# A nanobody against a Stenotrophomonas BON domain protein

A valine on one strand of the target met the nanobody backbone to backbone, forming the kind of hydrogen bond that holds a β-sheet together. Near it lay a helix and an arginine-bearing loop. This was the binding site on a BON domain-containing protein from Stenotrophomonas. Every structure and every change in binding described here was computed, and none was measured.

The target: MKAARSWVLCGGWLWGLSAASPLQAQEPPAPPQAPVPGQMGDAWITTRIRAALVPLQRDGNADVRVSTTEGIVTLEGAVDSRITYDQVVELAGRVKGVRGVDAQALQTGAIAPHP

The starting nanobody: QVQLVESGGGLVQTGDSLRLSCAASGRPIVFNYMGWFRQAPGKERELVAAIRTFDGRTYYADFAKGRFTISRDNAKNMLYLRMSSLKPEDTAVYYCAAGNFGGDPLKPEDAAYWGQGTQVTVSS

Residues were numbered sequentially along each chain, without an antibody scheme. Each trial made one or two swaps in the current lead, the best design up to that point.

## The strands and the helix

Trial 1 changed binder Arg27 to Gln and Tyr113 to Leu, and the pair was predicted to be harmful. Arg27, in CDR1, had formed a salt bridge with target Asp102, hydrogen-bonded to target Thr74 and rested against target Ile72. Tyr113, in CDR3, had leaned on target Arg99. The variant could not be placed reliably, and this trial did not separate the two swaps.

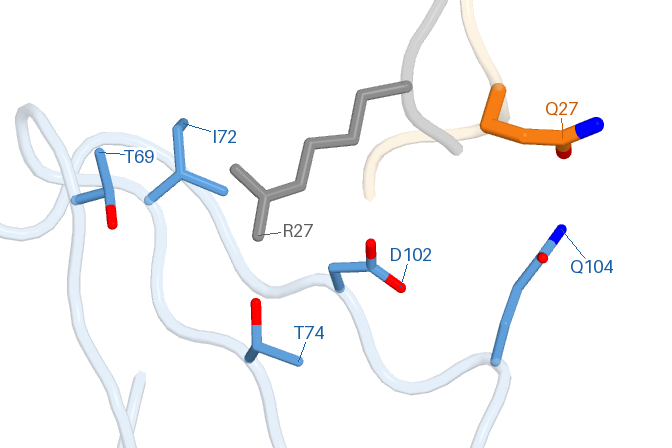
Arg27 to Gln, overlaid on the earlier pose, with the old side chain gray, the new one orange, and target residues including Ile72, Thr74 and Asp102 blue. The close-ups each come from a single predicted structure, whose polar contacts are dashed; only those that persist from model to model count as bonds in the text.

In trial 2, binder Phe54 to Leu improved the modelled interface and became part of the current lead. The CDR2 ring had touched Asp86 and Val89 on the target helix, while leucine reached only Asp86. Elsewhere, binder Asn100 traded its packing against target Val98 for a hydrogen bond to the backbone of target Arg99. The smaller side chain may have let the loops settle differently.

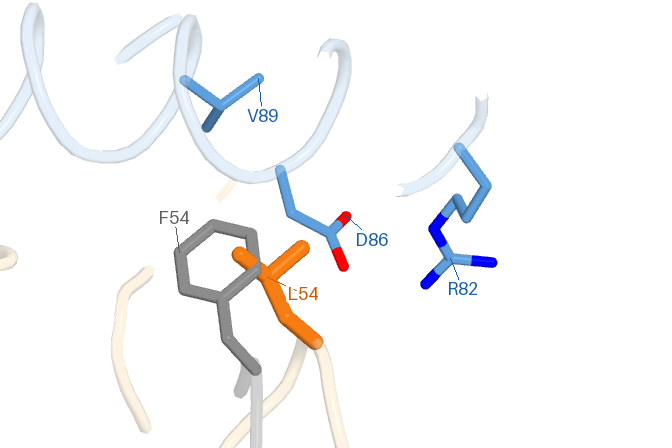
Phe54 to Leu beside target Arg82, Asp86 and Val89.

Binder Asn32 to Leu, in trial 3, was predicted to be very harmful. This CDR1 asparagine had made no lasting contact with the target, and the variant's position was uncertain, so the contacts offered no explanation.

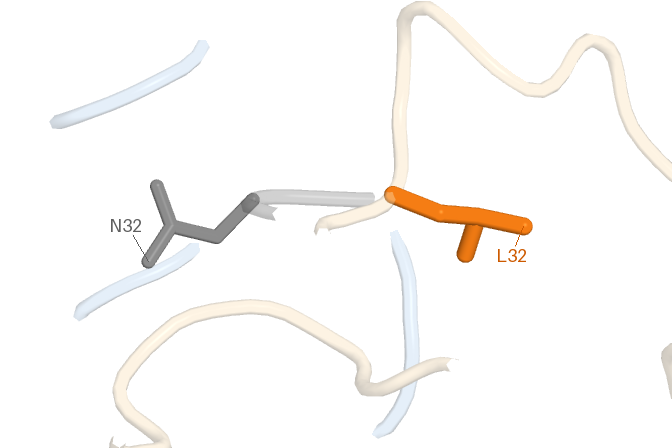
Asn32 to Leu, overlaid on the earlier pose, with no target residue near enough to draw.

Trial 4 combined binder Arg27 to Met with Tyr113 to Phe, and the modelled interface deteriorated sharply. Methionine could not reproduce arginine's polar bonds to target Thr74 and Asp102, and phenylalanine removed the hydroxyl from a residue that only grazed target Ile72 and Arg99. Without a dependable model of the complex, it was unclear whether either loss was the cause.

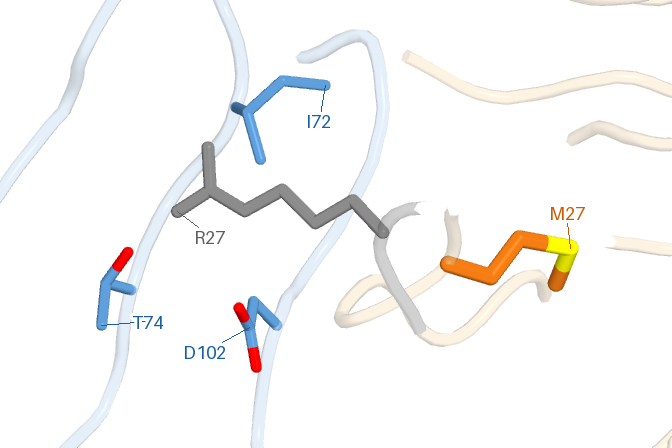
Arg27 to Met, overlaid on the earlier pose, near target Ile72, Thr74 and Asp102.

## Around target Arg99 and Ile72

Trial 5, binder Asn100 to Glu, was predicted to be strongly harmful. The CDR3 asparagine had hydrogen-bonded to the backbone of target Val98 and Arg99 and lain against the latter. The variant found no convincing placement. Glutamate is longer, charged and unable to donate a side-chain hydrogen bond, which probably suited that backbone poorly.

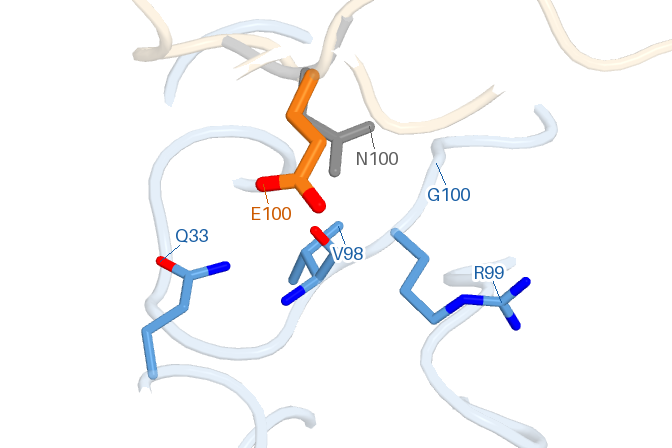
Asn100 to Glu, overlaid on the earlier pose, near target Val98, Arg99 and Gly100.

With binder Ile29 to Leu in trial 6, the modelled interface improved, and the swap was carried forward. This CDR1 position still touched target Ile72 and Val101, but exchanged target Gly100 for Asp102. Moving the branch one carbon outward may have given a better fit against the strands at the same size and hydrophobicity.

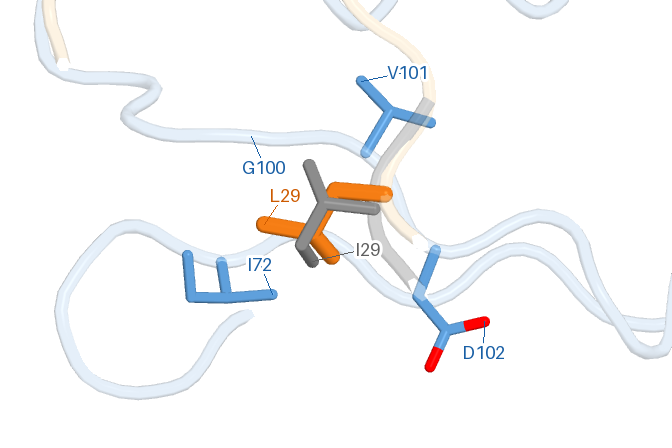
Ile29 to Leu among target Ile72, Gly100, Val101 and Asp102.

Trial 7 changed binder Ala112 to Asp, a swap predicted to be harmful. The CDR3 alanine had just brushed target Arg99, whereas aspartate pressed against it. Although the charges were opposite, no salt bridge appeared, so the carboxylate may have given up water for little return.

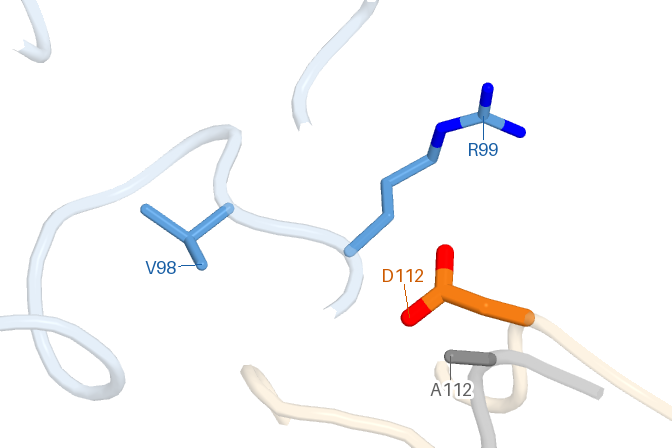
Ala112 to Asp beside target Val98 and Arg99.

When trial 8 took binder Tyr113 to Leu on its own, the modelled interface deteriorated. Tyrosine had hydrogen-bonded to the backbone of target Arg99, while leucine held no stable contact. It presumably lacked the reach and polar tip to meet that loop.

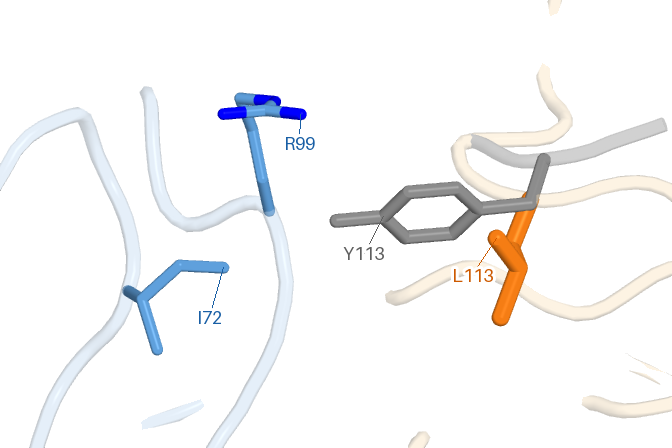
Tyr113 to Leu near target Ile72 and Arg99.

## CDR1 along the strands

Trial 9 paired binder Arg27 to Tyr with Leu29 to Ile and was predicted to be very harmful. Both original residues had lain against target Ile72 and Asp102, and the variant had no trustworthy pose. Undoing the helpful swap at position 29 probably contributed, but tyrosine's share was unknown.

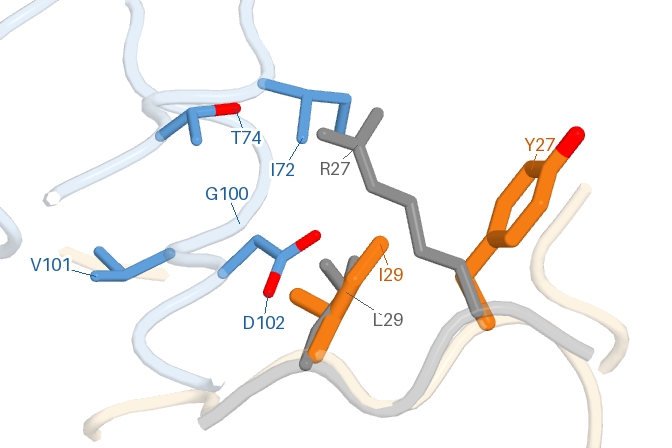
Leu29 to Ile and Arg27 to Tyr near target Ile72, Thr74, Val101 and Asp102.

In trial 10, binder Leu29 to Arg made the modelled interface deteriorate badly. Leucine had nestled against target Ile72, Val101 and Asp102, whereas the arginine variant could not be positioned with confidence. A long, charged side chain likely fitted this largely nonpolar patch poorly, even with an aspartate close by.

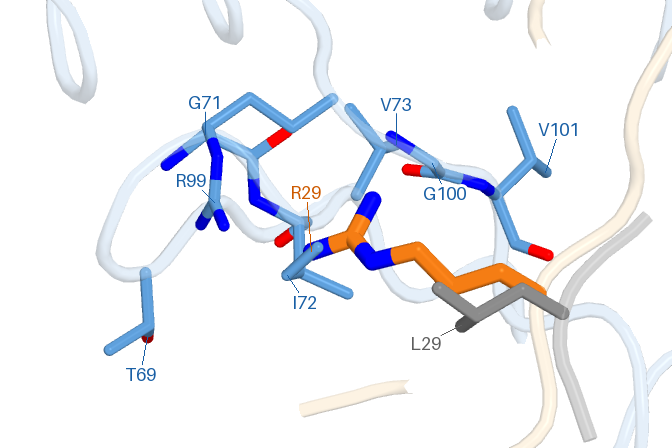
Leu29 to Arg, overlaid on the earlier pose, near target Ile72, Arg99, Gly100 and Val101.

Binder Leu29 to Met and Tyr113 to His, together in trial 11, were predicted to be highly harmful. Methionine kept target Ile72 and Val101 but touched Gly100 instead of Asp102, much as isoleucine had. Histidine preserved the hydrogen bond to the backbone of target Arg99. These modest differences did not account for so large a decline.

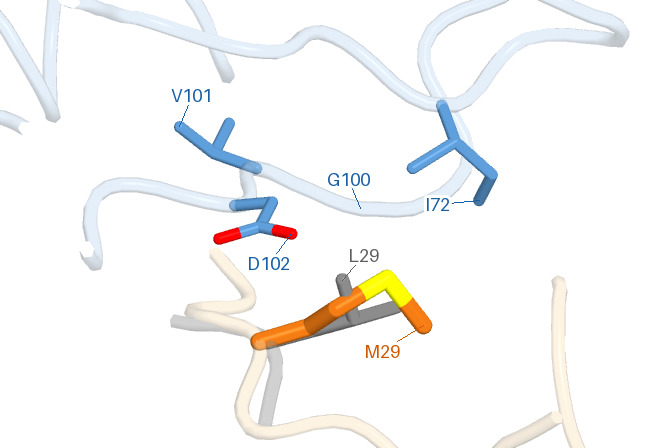
Leu29 to Met among target Ile72, Gly100, Val101 and Asp102.

Trial 12 changed binder Arg27 to Pro, which was predicted to be harmless but no better, so the current lead stayed. Proline gave up all of arginine's steady contacts, including the salt bridge to target Asp102. Meanwhile, binder Leu29 gained contact with target Gly100, and binder Tyr113 with target Arg99. Perhaps those gains compensated, or perhaps the salt bridge was worth less than it looked.

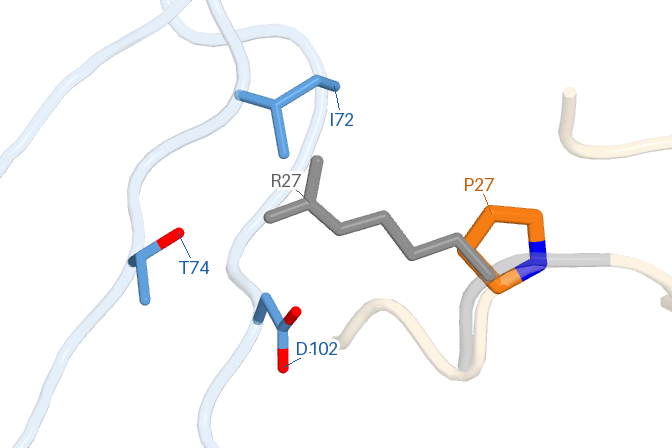
Arg27 to Pro beside target Ile72, Thr74 and Asp102.

## The helix end and its neighbouring loop

With binder Gly102 to Thr in trial 13, the modelled interface deteriorated severely. The CDR3 glycine had skimmed target Gly93 and Arg94. Threonine settled against that arginine, and binder Phe31 and Ala112 gained contacts with target Arg99. The added contacts did not explain the result, though the loop may have needed glycine's backbone freedom.

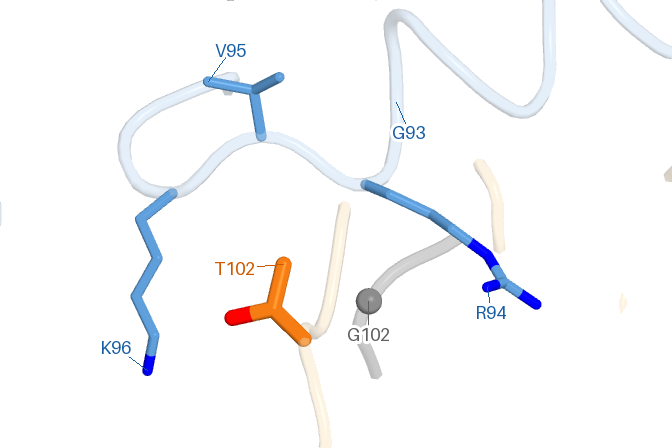
Gly102 to Thr near target Gly93, Arg94, Val95 and Lys96.

Trial 14, binder Tyr113 to Asn, was predicted to be very harmful. Asparagine kept the hydrogen bond to the backbone of target Arg99, added another to that residue and packed against it, but the nanobody shifted. Bringing a shorter side chain within reach may have compromised the fit elsewhere.

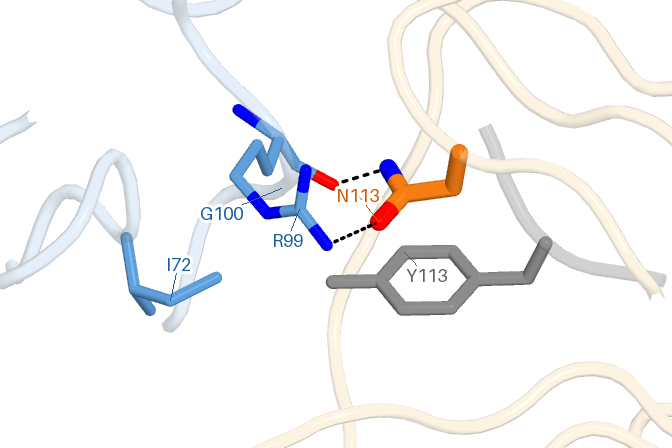
Tyr113 to Asn near target Ile72, Arg99 and Gly100.

Trial 15 joined binder Val30 to Ile with Asn32 to Leu, and the modelled interface improved greatly. Both swaps entered the current lead. Isoleucine retained valine's contact with target Val89 and its backbone hydrogen bond to target Val101. Leucine lay against target Gly93 and Arg94, where asparagine had made no steady contact. A helical glycine leaves room for a neighbour, and arginine's stem offers a nonpolar surface, so leucine plausibly suited the spot.

Yet the same leucine had been predicted to be very harmful in trial 3. Its effect apparently depended on binder Ile30, Leu29 or both, and Ile30 was never tested alone, so the credit belonged to the pair.

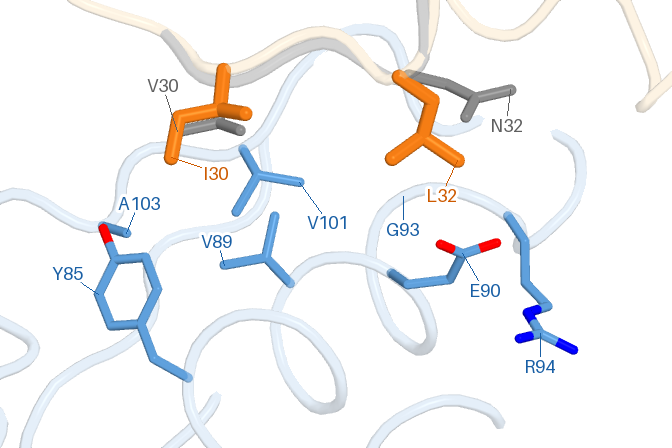
Val30 to Ile and Asn32 to Leu, with the old binder overlaid on the new pose, near target Val89, Gly93, Arg94 and Val101.

In trial 16, binder Lys107 to Arg with Ala112 to Asp was predicted to be strongly harmful. Lys107, in CDR3, had no persistent target contact, while Ala112 now sat against target Arg99. No reliable pose emerged. Aspartate was a suspect after trial 7, but the arginine could also have mattered.

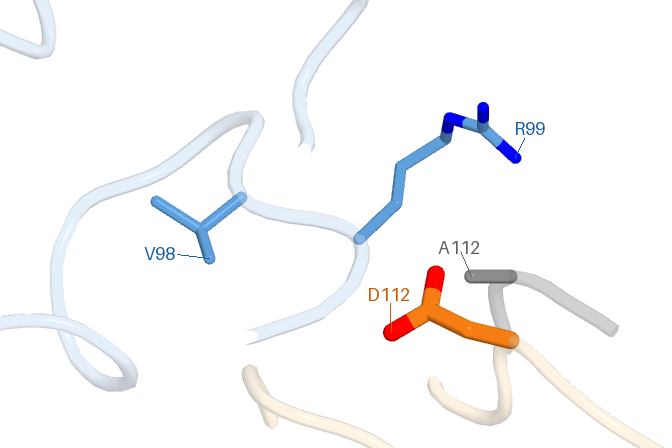
Ala112 to Asp next to target Val98 and Arg99.

Binder Asn100 to Thr, in trial 17, left the modelled interface about as good as before and was not kept. By then, asparagine only grazed target Gly93. Threonine touched target Gly93 and Val98 and hydrogen-bonded to their backbones, while binder Phe101 picked up target Lys96. Either small, neutral polar residue seemed acceptable, and the extra contacts brought no predicted benefit.

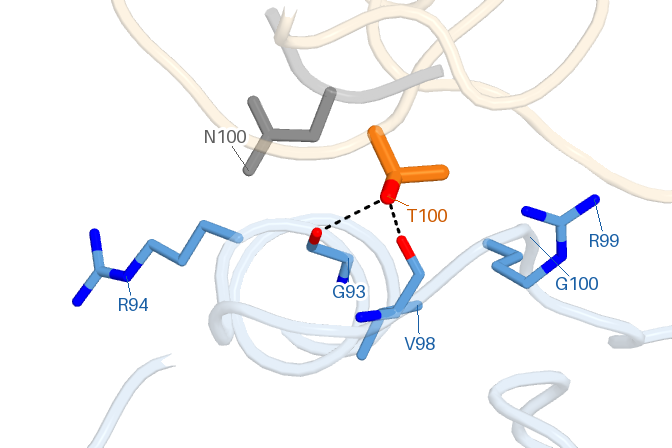
Asn100 to Thr near target Gly93, Val98 and Arg99.

Trial 18 combined binder Ala111 to Val with Ala112 to Asp, and the modelled interface deteriorated steeply. Of these CDR3 alanines, only Ala112 had steadily touched the target, at Arg99. The variant's placement was unresolved. Aspartate may again have been costly, although its effect could not be separated from valine's added bulk.

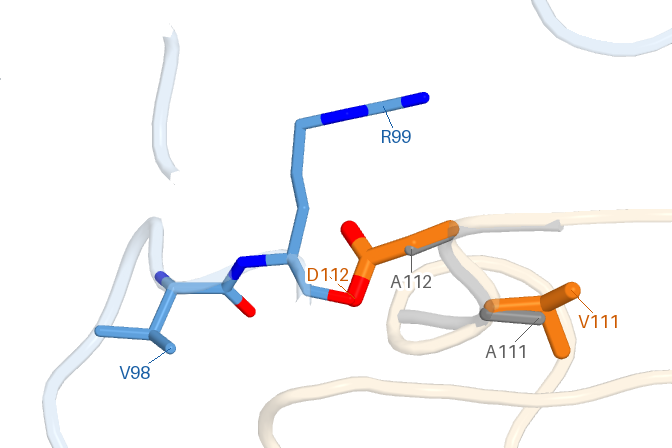
Ala112 to Asp and Ala111 to Val, overlaid on the earlier pose, near target Val98 and Arg99.

## The whole interface

The best design came from trial 15 and carried Ile29 to Leu, Val30 to Ile, Asn32 to Leu and Phe54 to Leu. Its interface was modelled with confidence and predicted to be far better than the starting one.

Its sequence: QVQLVESGGGLVQTGDSLRLSCAASGRPLIFLYMGWFRQAPGKERELVAAIRTLDGRTYYADFAKGRFTISRDNAKNMLYLRMSSLKPEDTAVYYCAAGNFGGDPLKPEDAAYWGQGTQVTVSS

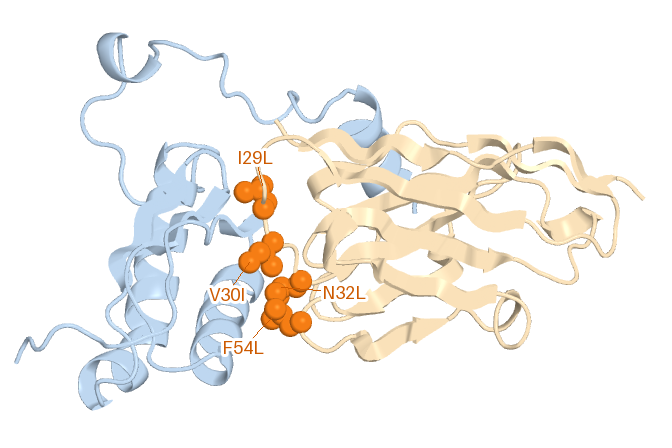
The final complex, with the target pale blue, the binder pale orange and the side chains that differ from the start as orange spheres.

The predictions favored a hydrophobic CDR1 spanning the target's strands and helix. Binder Leu29 lay against target Ile72 and Asp102, and binder Ile30 touched target Val89 while pairing its backbone with target Val101. In their company, binder Leu32 covered target Gly93 and Arg94. Binder Pro28 and Phe31, never varied, met target Gln104 and Gly100 respectively. Binder Arg27 bonded to target Thr74 and Asp102, although proline did about as well in an earlier lead.

In CDR2, the models preferred leucine to phenylalanine at position 54, which ended up against target Val89 and Glu90. Binder Arg52, also never varied, formed a salt bridge with that glutamate. In CDR3, they favored a small, neutral polar residue at 100, glycine at 102, alanine at 112 against target Arg99, and tyrosine at 113, though that tyrosine was not among the final contacts.

The predictions argued against arginine at binder position 29, acidic side chains at 100 or 112, and shorter replacements for Tyr113. On this surface they favored close nonpolar fit, while a nearby opposite charge or an added contact was not enough to improve predicted binding.